Side-chain variants of a minibinder against a Campylobacter DUF302 domain-containing protein

The binding site on this Campylobacter DUF302 domain-containing protein mixes two kinds of chemistry. Nonpolar leucine, valine and isoleucine side chains lie among lysines, whose long hydrocarbon stems end in a positive charge. A binder has to cover the nonpolar surface while leaving those charges either solvated or paired.

Target sequence: MKKIFILALFTCLAFSSSNLIKLQTNLSVDETTKKALEILKSKELKVFDVIQHSKLAKDVGLDMSDTTVIIFGSPKVGTLLMQCSNEIALELPLKFLIYKNQDKTILAYEDIKQTAKRYNAQDCNIVSKISEVQDKLSHTITK

Starting minibinder, 63 residues: MTLEELQAKLAELQRQAEETRQKGPSDENKDELFDLELKIFMTEIEVENKKKKDAREALGLPQ

Backbone model:
């Protein structure tokens, strides 16, 4: 029964990113991105970059579903977090991932509590407040 | 800004947040409260940073 064994191996390859918080919206990826940028600006949060992966893919002749990363934050808040762990700087600034999954748009991010746990910074006193801001921003954007 | 000016800014933001909280939960009031809470958070960081900077200057330490 070699076919059954091969099928079991494919189910083991169905790894998903279980660390991401995911919210749905009825807006397109581009509309959700525009709304996110307006909200981040209105909250005086800095947008460091917007990476339109699917448009970059098209520039090199490849297709993928609409996928955009917004890189944002506050240098003041980020500095406090990096004072707890220099290595967490690899994970900063914060990011929102906005992508098309079938006919729905998903906004996804990693909760900073999970990020900080990987860097032994979970007890850094700013982490819970950053997590709360991520939650409020993501829900405001996806309404 | 001086420490005193930052503390006054913080106190005024906190007063505005309490006033908004007392208006009840509408979408407009929730959004206004989020704006104020984020400004409070940022201003609290500025206050603590200013306290540390003023303490270093008073002791002649590097910034």
């Amino acid at each position: 029964m070699k076919k059954i064994f091969i099928l079991a191996l494919f189910t083991c390859l169905a790894f998903s990113s279980s660390n991401l918080i995911k919210l749905q919206t009825n807006l397109s990826v581009d509309e959700t991105t525009k709304k996110a940028l307006e909200i981040l600006k209105s909250k005086e949060l800095k947008v460091f970059d917007v990476i339109q992966h699917s448009k970059l893919a098209k520039d090199v002749g490849l297709d993928m579903s609409d996928t955009t990363v917004i890189i944002f934050g506050s240098p003041k808040v980020g500095t406090l977090l990096m004072q707890c762990s220099n290595e967490i700087a690899l994970e900063l600034p914060l990011k929102f991932l906005i992508y098309k999954n079938q006919d729905k748009t998903i906004l996804a991010y990693e909760d900073i509590k999970q990020t900080a746990k990987r860097y032994n910074a979970q007890d850094c006193n700013i982490v819970s407040k950053i997590s709360e801001v991520q939650d409020k921003l993501s829900h405001t954007i996806t309404k | 800004m001086t420490l005193e000016e930052l503390q006054a800014k913080l106190a005024e933001l906190q007063r505005q947040a309490e006033e908004t909280r007392q208006k009840g939960p509408s979408d407009e009031n929730k959004d206004e409260l989020f704006d104020l809470e984020l400004k409070i958070f940022m201003t609290e960081i500025e206050v603590e940073n200013k306290k540390k900077k003023d303490a270093r200057e008073a002791l002649g330490l590097p910034q």

All structures and outcomes described here are computational predictions, and none has been measured.

The starting binder meets the target through its second helix. Binder residues Phe34, Leu38, Phe41, Met42 and Ile45 supply nonpolar contacts, while Asp35, Glu37 and Glu46 form salt bridges with target Lys43, Lys136 and Lys76, respectively. Every mutation is in the binder, and each candidate is built on and compared with the template, meaning the best design up to that point.

(1) Methionine in place of Leu38 is predicted to give a better binder. Both side chains lie against target Lys43, Leu45 and Val133, so the contacts alone do not explain the gain. The unbranched, more flexible methionine may fit the same surface more closely. This candidate becomes the template.

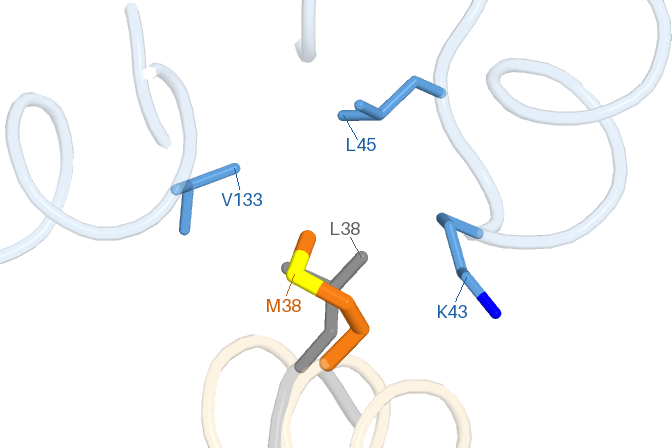
Methionine (new side chain, orange) in place of Leu38 (old side chain, gray), with target Lys43, Leu45 and Val133 in blue. These views use one predicted model apiece and draw its polar contacts as dashes; the text counts only contacts that most of the models share.

(2) According to the structural model, tyrosine in place of Asp35 greatly decreases binding. The aspartate's salt bridge with target Lys43 gives way to ring contacts with Lys43, Lys136 and Leu137, plus hydrogen bonds to Thr140 and the Lys136 backbone. Nearby, binder Asp31 switches its salt bridge from Lys43 to Lys136, and binder Phe34 leaves Lys43 and Leu137 for target Glu132. Displacing these neighbors may cost more than the bulky ring contributes, and the mutation is dropped.

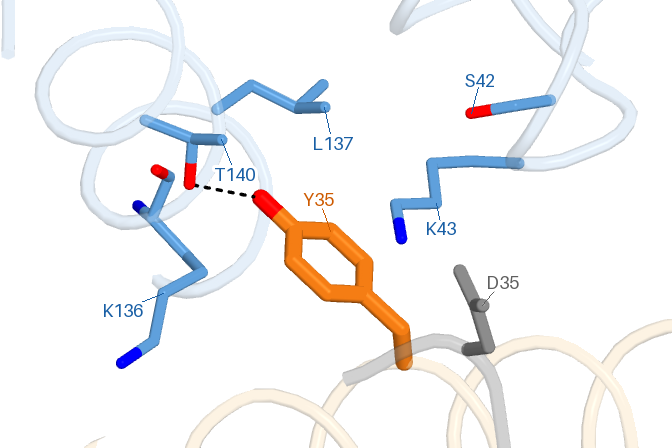
Tyrosine in place of Asp35, with target Lys43, Lys136, Leu137 and Thr140.

(3) With threonine in place of Asp35, predicted binding rises. A hydrogen bond to target Lys43 replaces the salt bridge, binder Asp31 gains a backbone hydrogen bond to that lysine, and binder Met42 reaches target Glu44. Because Asp31 already pairs with Lys43, a small neutral partner may suit the lysine better than another acid. Thr35 joins Met38 in the template.

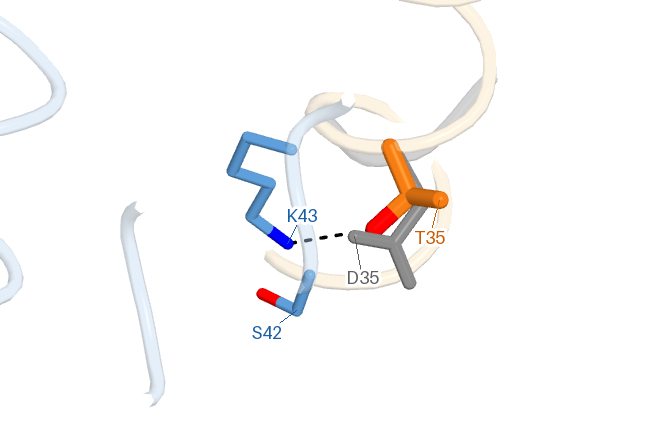
Threonine in place of Asp35, beside target Ser42 and Lys43.

(4) Were the binder to take on asparagine in place of Phe41, the expected result would be a large loss of binding. The phenyl ring covers target Val77, Ile126 and Lys129, a largely nonpolar patch for which a short polar amide is probably a poor match. The model cannot place this candidate reliably, so its contacts are unknown. Phe41 stays.

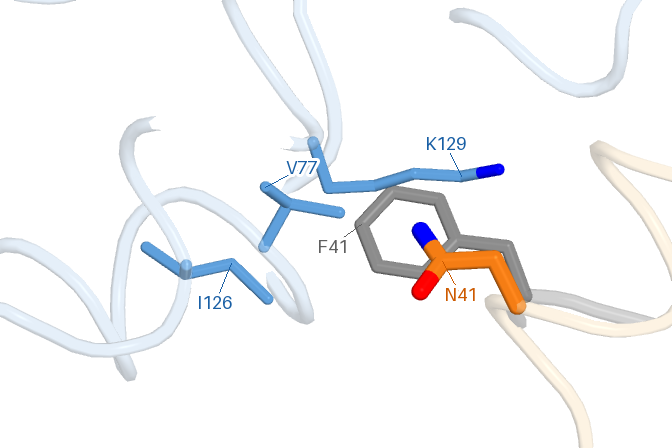
Asparagine in place of Phe41, overlaid on the template's pose, with target Val77, Ile126 and Lys129.

(5) The binder receives tyrosine in place of Phe34, and what follows is a severe impairment of predicted binding. Phenylalanine rests against target Lys43, Lys136 and Leu137. Tyrosine keeps the lysine contacts but exchanges packing against Leu137 for a hydrogen bond to its backbone, while binder Met42 loses target Glu44. The new bond may not repay the cost of desolvating and accommodating the hydroxyl. The template is unchanged.

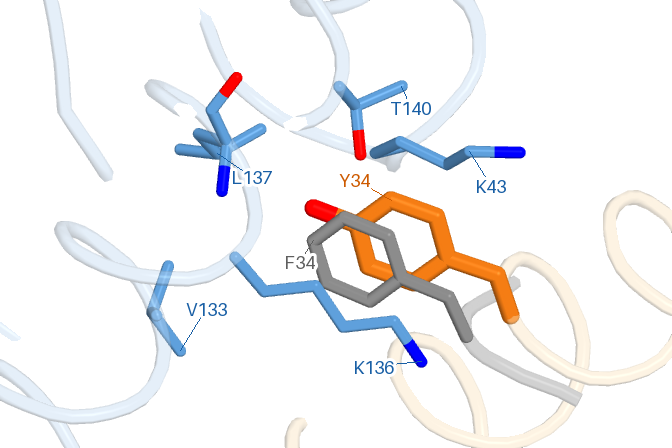
Tyrosine in place of Phe34, with target Lys43, Lys136 and Leu137.

(6) Modeling suggests that glutamate in place of Phe34, together with tyrosine in place of Met38, greatly loosens binding relative to the template. The original pair covers target Lys43, Leu45, Val133, Lys136 and Leu137, whereas the candidate has no dependable bound structure. A charge on nonpolar surface and a rigid ring replacing a flexible chain could each be harmful, but their effects cannot be separated. Neither is kept.

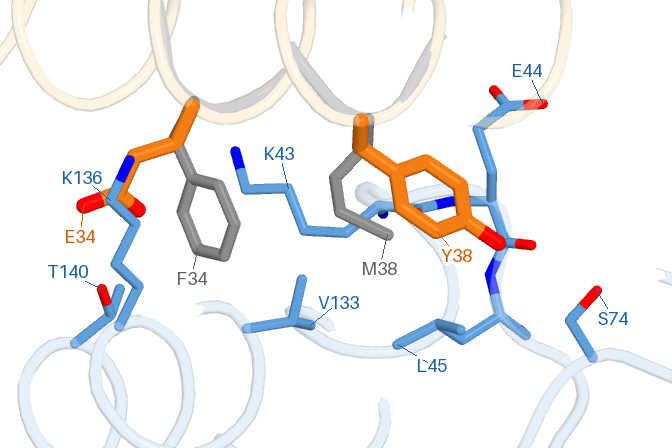
Glutamate in place of Phe34 and tyrosine in place of Met38, overlaid on the template's pose, with target Lys43, Leu45, Val133 and Lys136.

(7) Leucine in place of Phe41 is predicted to be a roughly neutral change. Leucine retains target Lys129 but no longer reaches Val77 or Ile126, and binder Met42 picks up target Lys76. That added contact may compensate, and the contrast with asparagine suggests that nonpolar character matters more here than aromaticity. The template keeps Phe41.

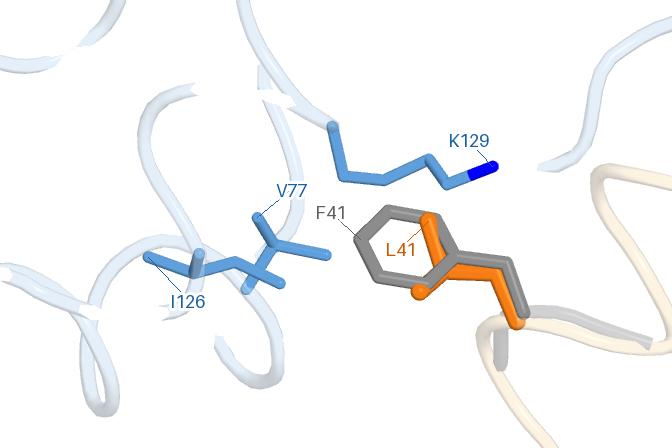
Leucine in place of Phe41, with target Val77, Ile126 and Lys129.

(8) According to the structural model, methionine in place of Ile45 sharply decreases binding. Either residue touches target Lys76, Val77 and Leu80, and although binder Glu46 stops lying against Lys76, the contacts hardly account for so large an effect. The more rigid, branched isoleucine may present a better shape to this surface. It is retained.

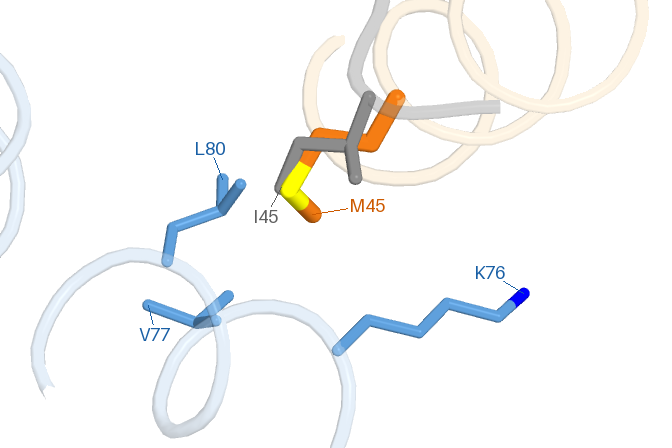
Methionine in place of Ile45, with target Lys76, Val77 and Leu80.

(9) With tryptophan in place of Phe41 and aspartate in place of Glu46, computed binding rises. The larger indole keeps the phenyl ring's contacts with target Val77, Ile126 and Lys129 and extends to Ile130 and Val133. The shorter acid preserves the salt bridge with target Lys76 without packing against it. Elsewhere, binder Asp27 gains a salt bridge with target Lys143, while binder Met42 and Ile45 lose target Ser74 and Val77, respectively. Wider nonpolar coverage is a plausible cause, but neither mutation can be credited alone. Both enter the template.

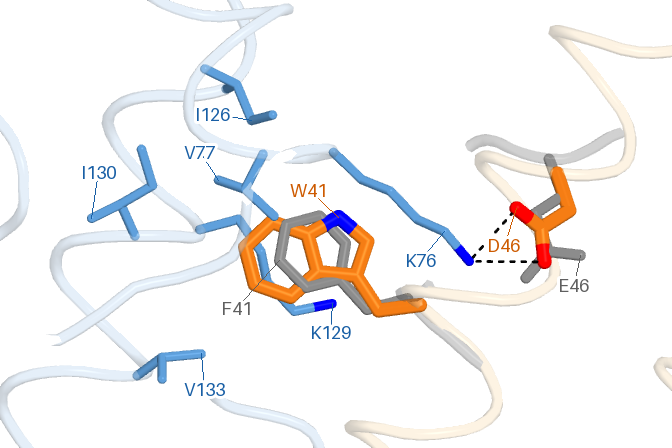
Tryptophan in place of Phe41 and aspartate in place of Glu46, with target Lys76, Val77, Ile126, Lys129, Ile130 and Val133.

(10) Were the binder to carry glutamate in place of Phe34 and leucine in place of Met42, the predicted result would be much weaker binding. Glutamate hydrogen-bonds to target Thr140 but gives up the ring's contacts with Lys43, Lys136 and Leu137. Leucine keeps methionine's contact with target Glu44 and loses Val77. Binder Asp46 settles against target Lys76, but binder Asp27 and Asp31 lose their bonds to target Lys143 and Lys43, respectively. The lost packing and charge pairs probably both matter, with each mutation's share unresolved. The template stands.

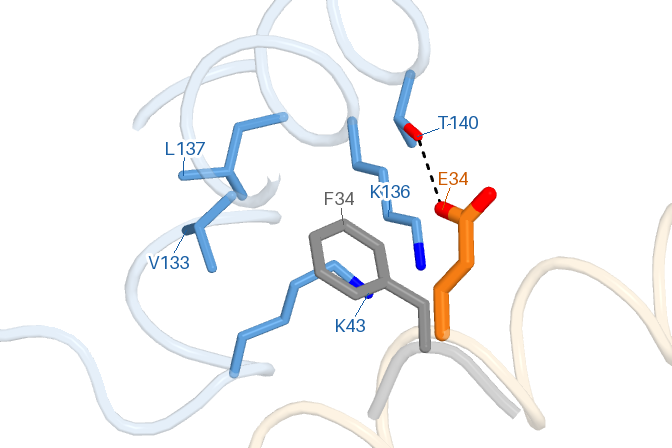
Glutamate in place of Phe34, with target Lys43, Lys136, Leu137 and Thr140.

(11) The binder is given glutamate in place of Thr35, and modeled binding is impaired. Glutamate lies along target Lys43 without forming a salt bridge, and both the threonine's hydrogen bond and binder Asp31's backbone hydrogen bond to that lysine disappear. Geometry appears to count for more than opposite charge at this position. Thr35 stays.

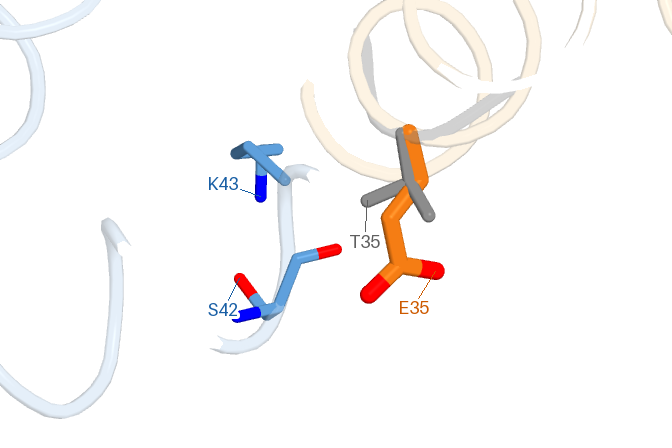
Glutamate in place of Thr35, beside target Ser42 and Lys43.

(12) The model suggests that asparagine in place of Phe34, combined with lysine in place of Met42, loosens binding drastically. No trustworthy complex emerges. Asparagine removes the ring that meets target Lys43, Lys136 and Leu137, and lysine puts a charge where methionine touches target Glu44 and Val77. Either loss of nonpolar character could be responsible, and both mutations are set aside.

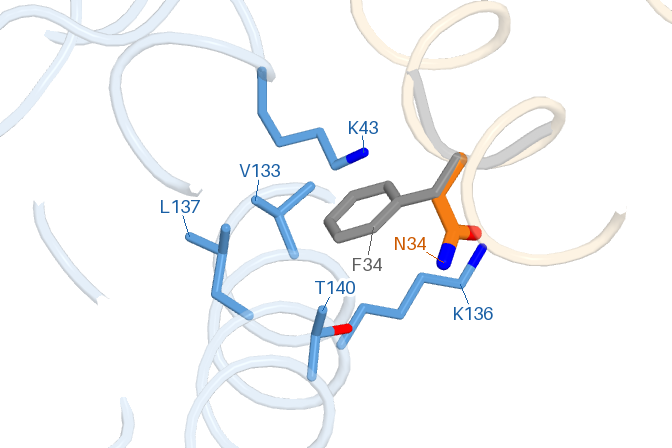
Asparagine in place of Phe34, overlaid on the template's pose, with target Lys43, Lys136 and Leu137.

(13) Histidine in place of Trp41 is predicted to make a far worse binder. Its position on the target is uncertain, but the smaller, more polar imidazole is unlikely to replace the indole across target Val77, Ile126, Lys129, Ile130 and Val133. As with asparagine and leucine at this position, the result points to a need for hydrophobicity. Trp41 remains.

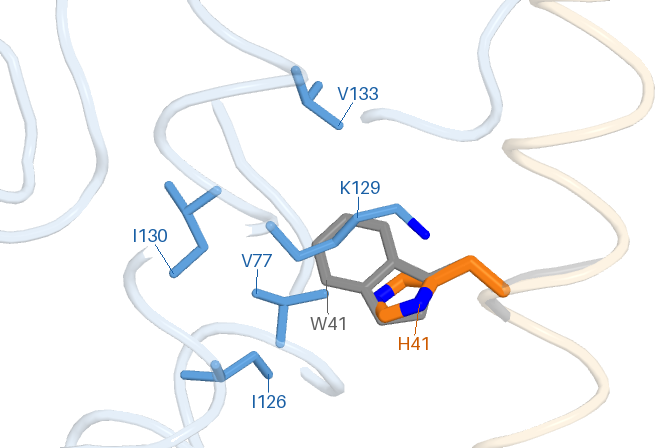
Histidine in place of Trp41, overlaid on the template's pose, with target Val77, Ile126, Lys129, Ile130 and Val133.

(14) According to the structural model, tyrosine in place of Met38 with arginine in place of Ile45 strongly decreases binding. In the template, methionine meets target Lys43, Leu45 and Val133, and isoleucine meets target Lys76 and Leu80. Tyrosine may crowd the first patch and arginine may be repelled by Lys76, but with no reliable bound arrangement both ideas are conjecture. Neither mutation is adopted.

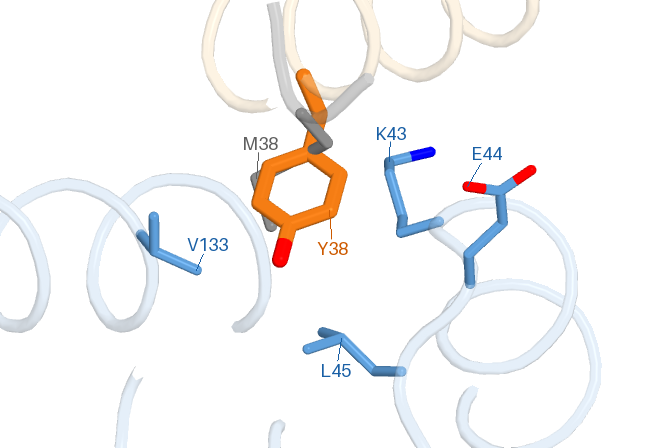
Tyrosine in place of Met38, with target Lys43, Glu44, Leu45 and Val133.

(15) With lysine in place of Thr35 and alanine in place of Glu37, predicted binding falls steeply. The new lysine touches target Lys43 without the threonine's hydrogen bond, and alanine forfeits the salt bridge with target Lys136, making no lasting contact. Binder Asp27 also loses its pairing with target Lys143, and binder Asp31 its backbone hydrogen bond. Both mutations make the helix more positive opposite a lysine-rich surface, which may explain their joint effect. The template is retained.

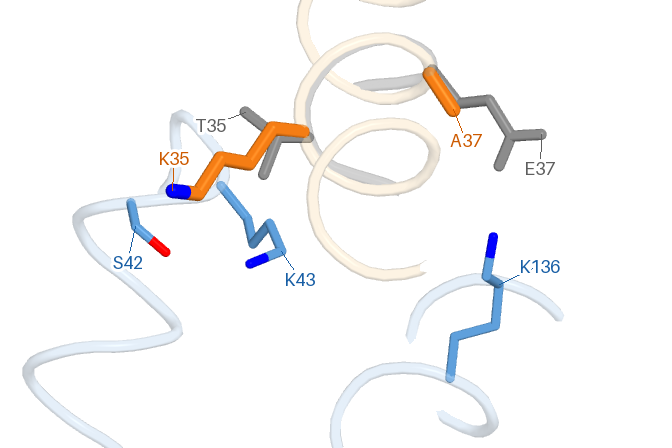
Lysine in place of Thr35 and alanine in place of Glu37, with target Ser42, Lys43 and Lys136.

(16) Were the binder to take on alanine in place of Asp31, a large loss of binding would be expected. The aspartate holds target Lys43 through a salt bridge and a backbone hydrogen bond, and without it the model finds no convincing placement. Since alanine cannot pair with a charge, the salt bridge is probably an important anchor. Asp31 is kept.

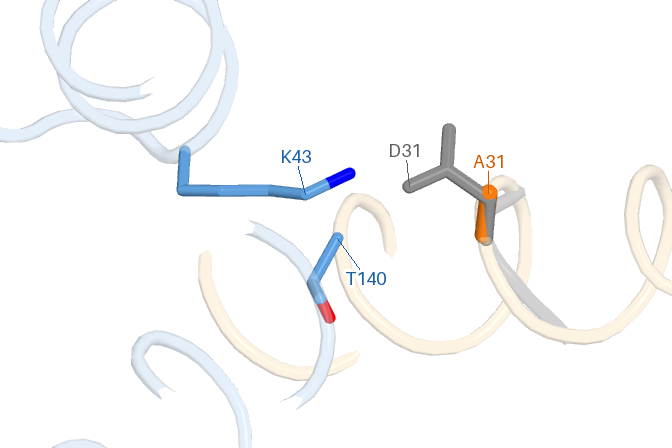
Alanine in place of Asp31, overlaid on the template's pose, with target Lys43 and Thr140.

(17) The binder receives tryptophan in place of Met38, and a major impairment of computed binding follows. The indole still meets target Leu45 and Val133, adds Ser74, and hydrogen-bonds to the Lys43 backbone instead of packing against that residue. However, binder Asp31 loses its backbone hydrogen bond, binder Lys39 leaves target Glu44, and binder Trp41 leaves target Ile130. The ring seems too bulky to fit without disturbing its neighbors, and Met38 stays.

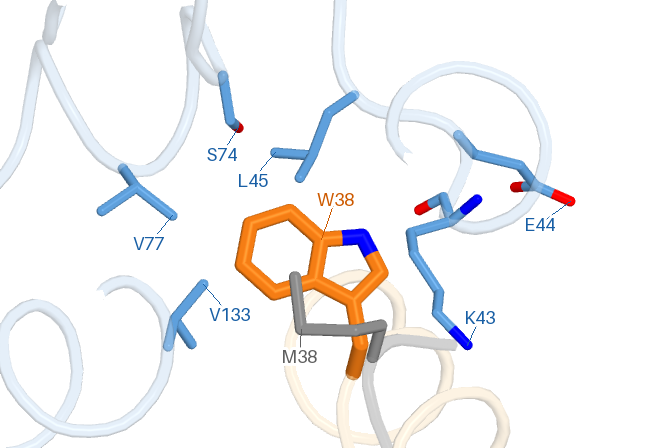
Tryptophan in place of Met38, with target Lys43, Leu45, Ser74 and Val133.

(18) Modeling suggests that methionine in place of Phe34 with aspartate in place of Thr35 greatly loosens binding relative to the template. The candidate cannot be positioned with confidence. Aspartate reverses the favorable mutation of candidate 3 beside target Lys43, and methionine removes the flat ring lying against Lys43, Lys136 and Leu137. Both may contribute, and neither is carried forward.

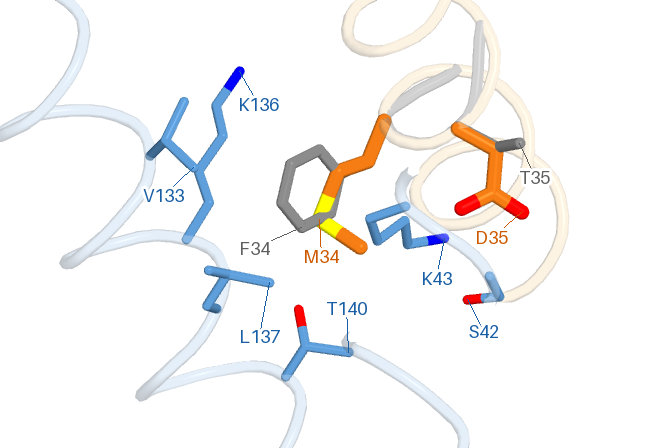
Methionine in place of Phe34 and aspartate in place of Thr35, overlaid on the template's pose, with target Lys43, Lys136 and Leu137.

The best design in the series is candidate 9, which differs from the start by Thr35, Met38, Trp41 and Asp46. It is predicted to bind far better than the starting design, and its interface is modeled with confidence.

Final sequence: MTLEELQAKLAELQRQAEETRQKGPSDENKDELFTLEMKIWMTEIDVENKKKKDAREALGLPQ

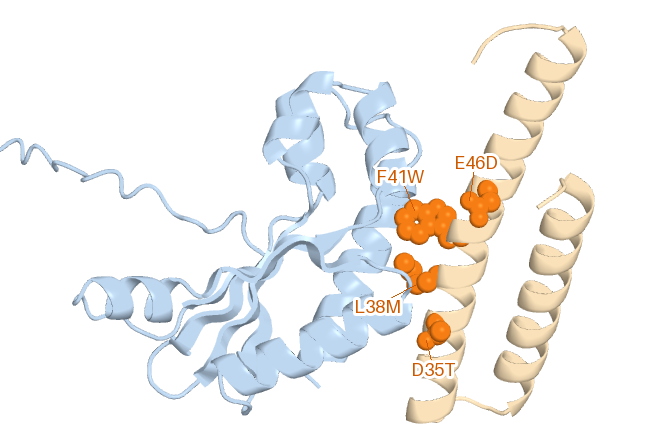
The final complex, with the target in pale blue, the binder in pale orange and side chains that differ from the start as orange spheres.

Against this target, the predictions favor a helix with a nonpolar face bordered by acids. That face carries phenylalanine at binder position 34, against target Lys43, Lys136 and Leu137; flexible methionine at 38, against target Leu45 and Val133; and branched isoleucine at 45, against target Lys76 and Leu80. Position 41 calls for a hydrophobic residue: leucine and phenylalanine fare about equally, and tryptophan, examined only alongside Asp46, appears in the best design. Binder Met42 completes the face, although it is never varied alone.

Among the polar positions, the predictions favor aspartate at 31 and a small, neutral threonine at 35, both engaging target Lys43. Binder acids at 27, 37 and 46 pair with target Lys143, Lys136 and Lys76, though their separate contributions are unresolved. The predictions disfavor polar residues at 41, even an added hydroxyl at 34, bulky rings at 35 or 38, methionine at 45, and removal of the acid at 31. New contacts appear to help only when they leave the interactions around target Lys43 and the main nonpolar packing largely intact.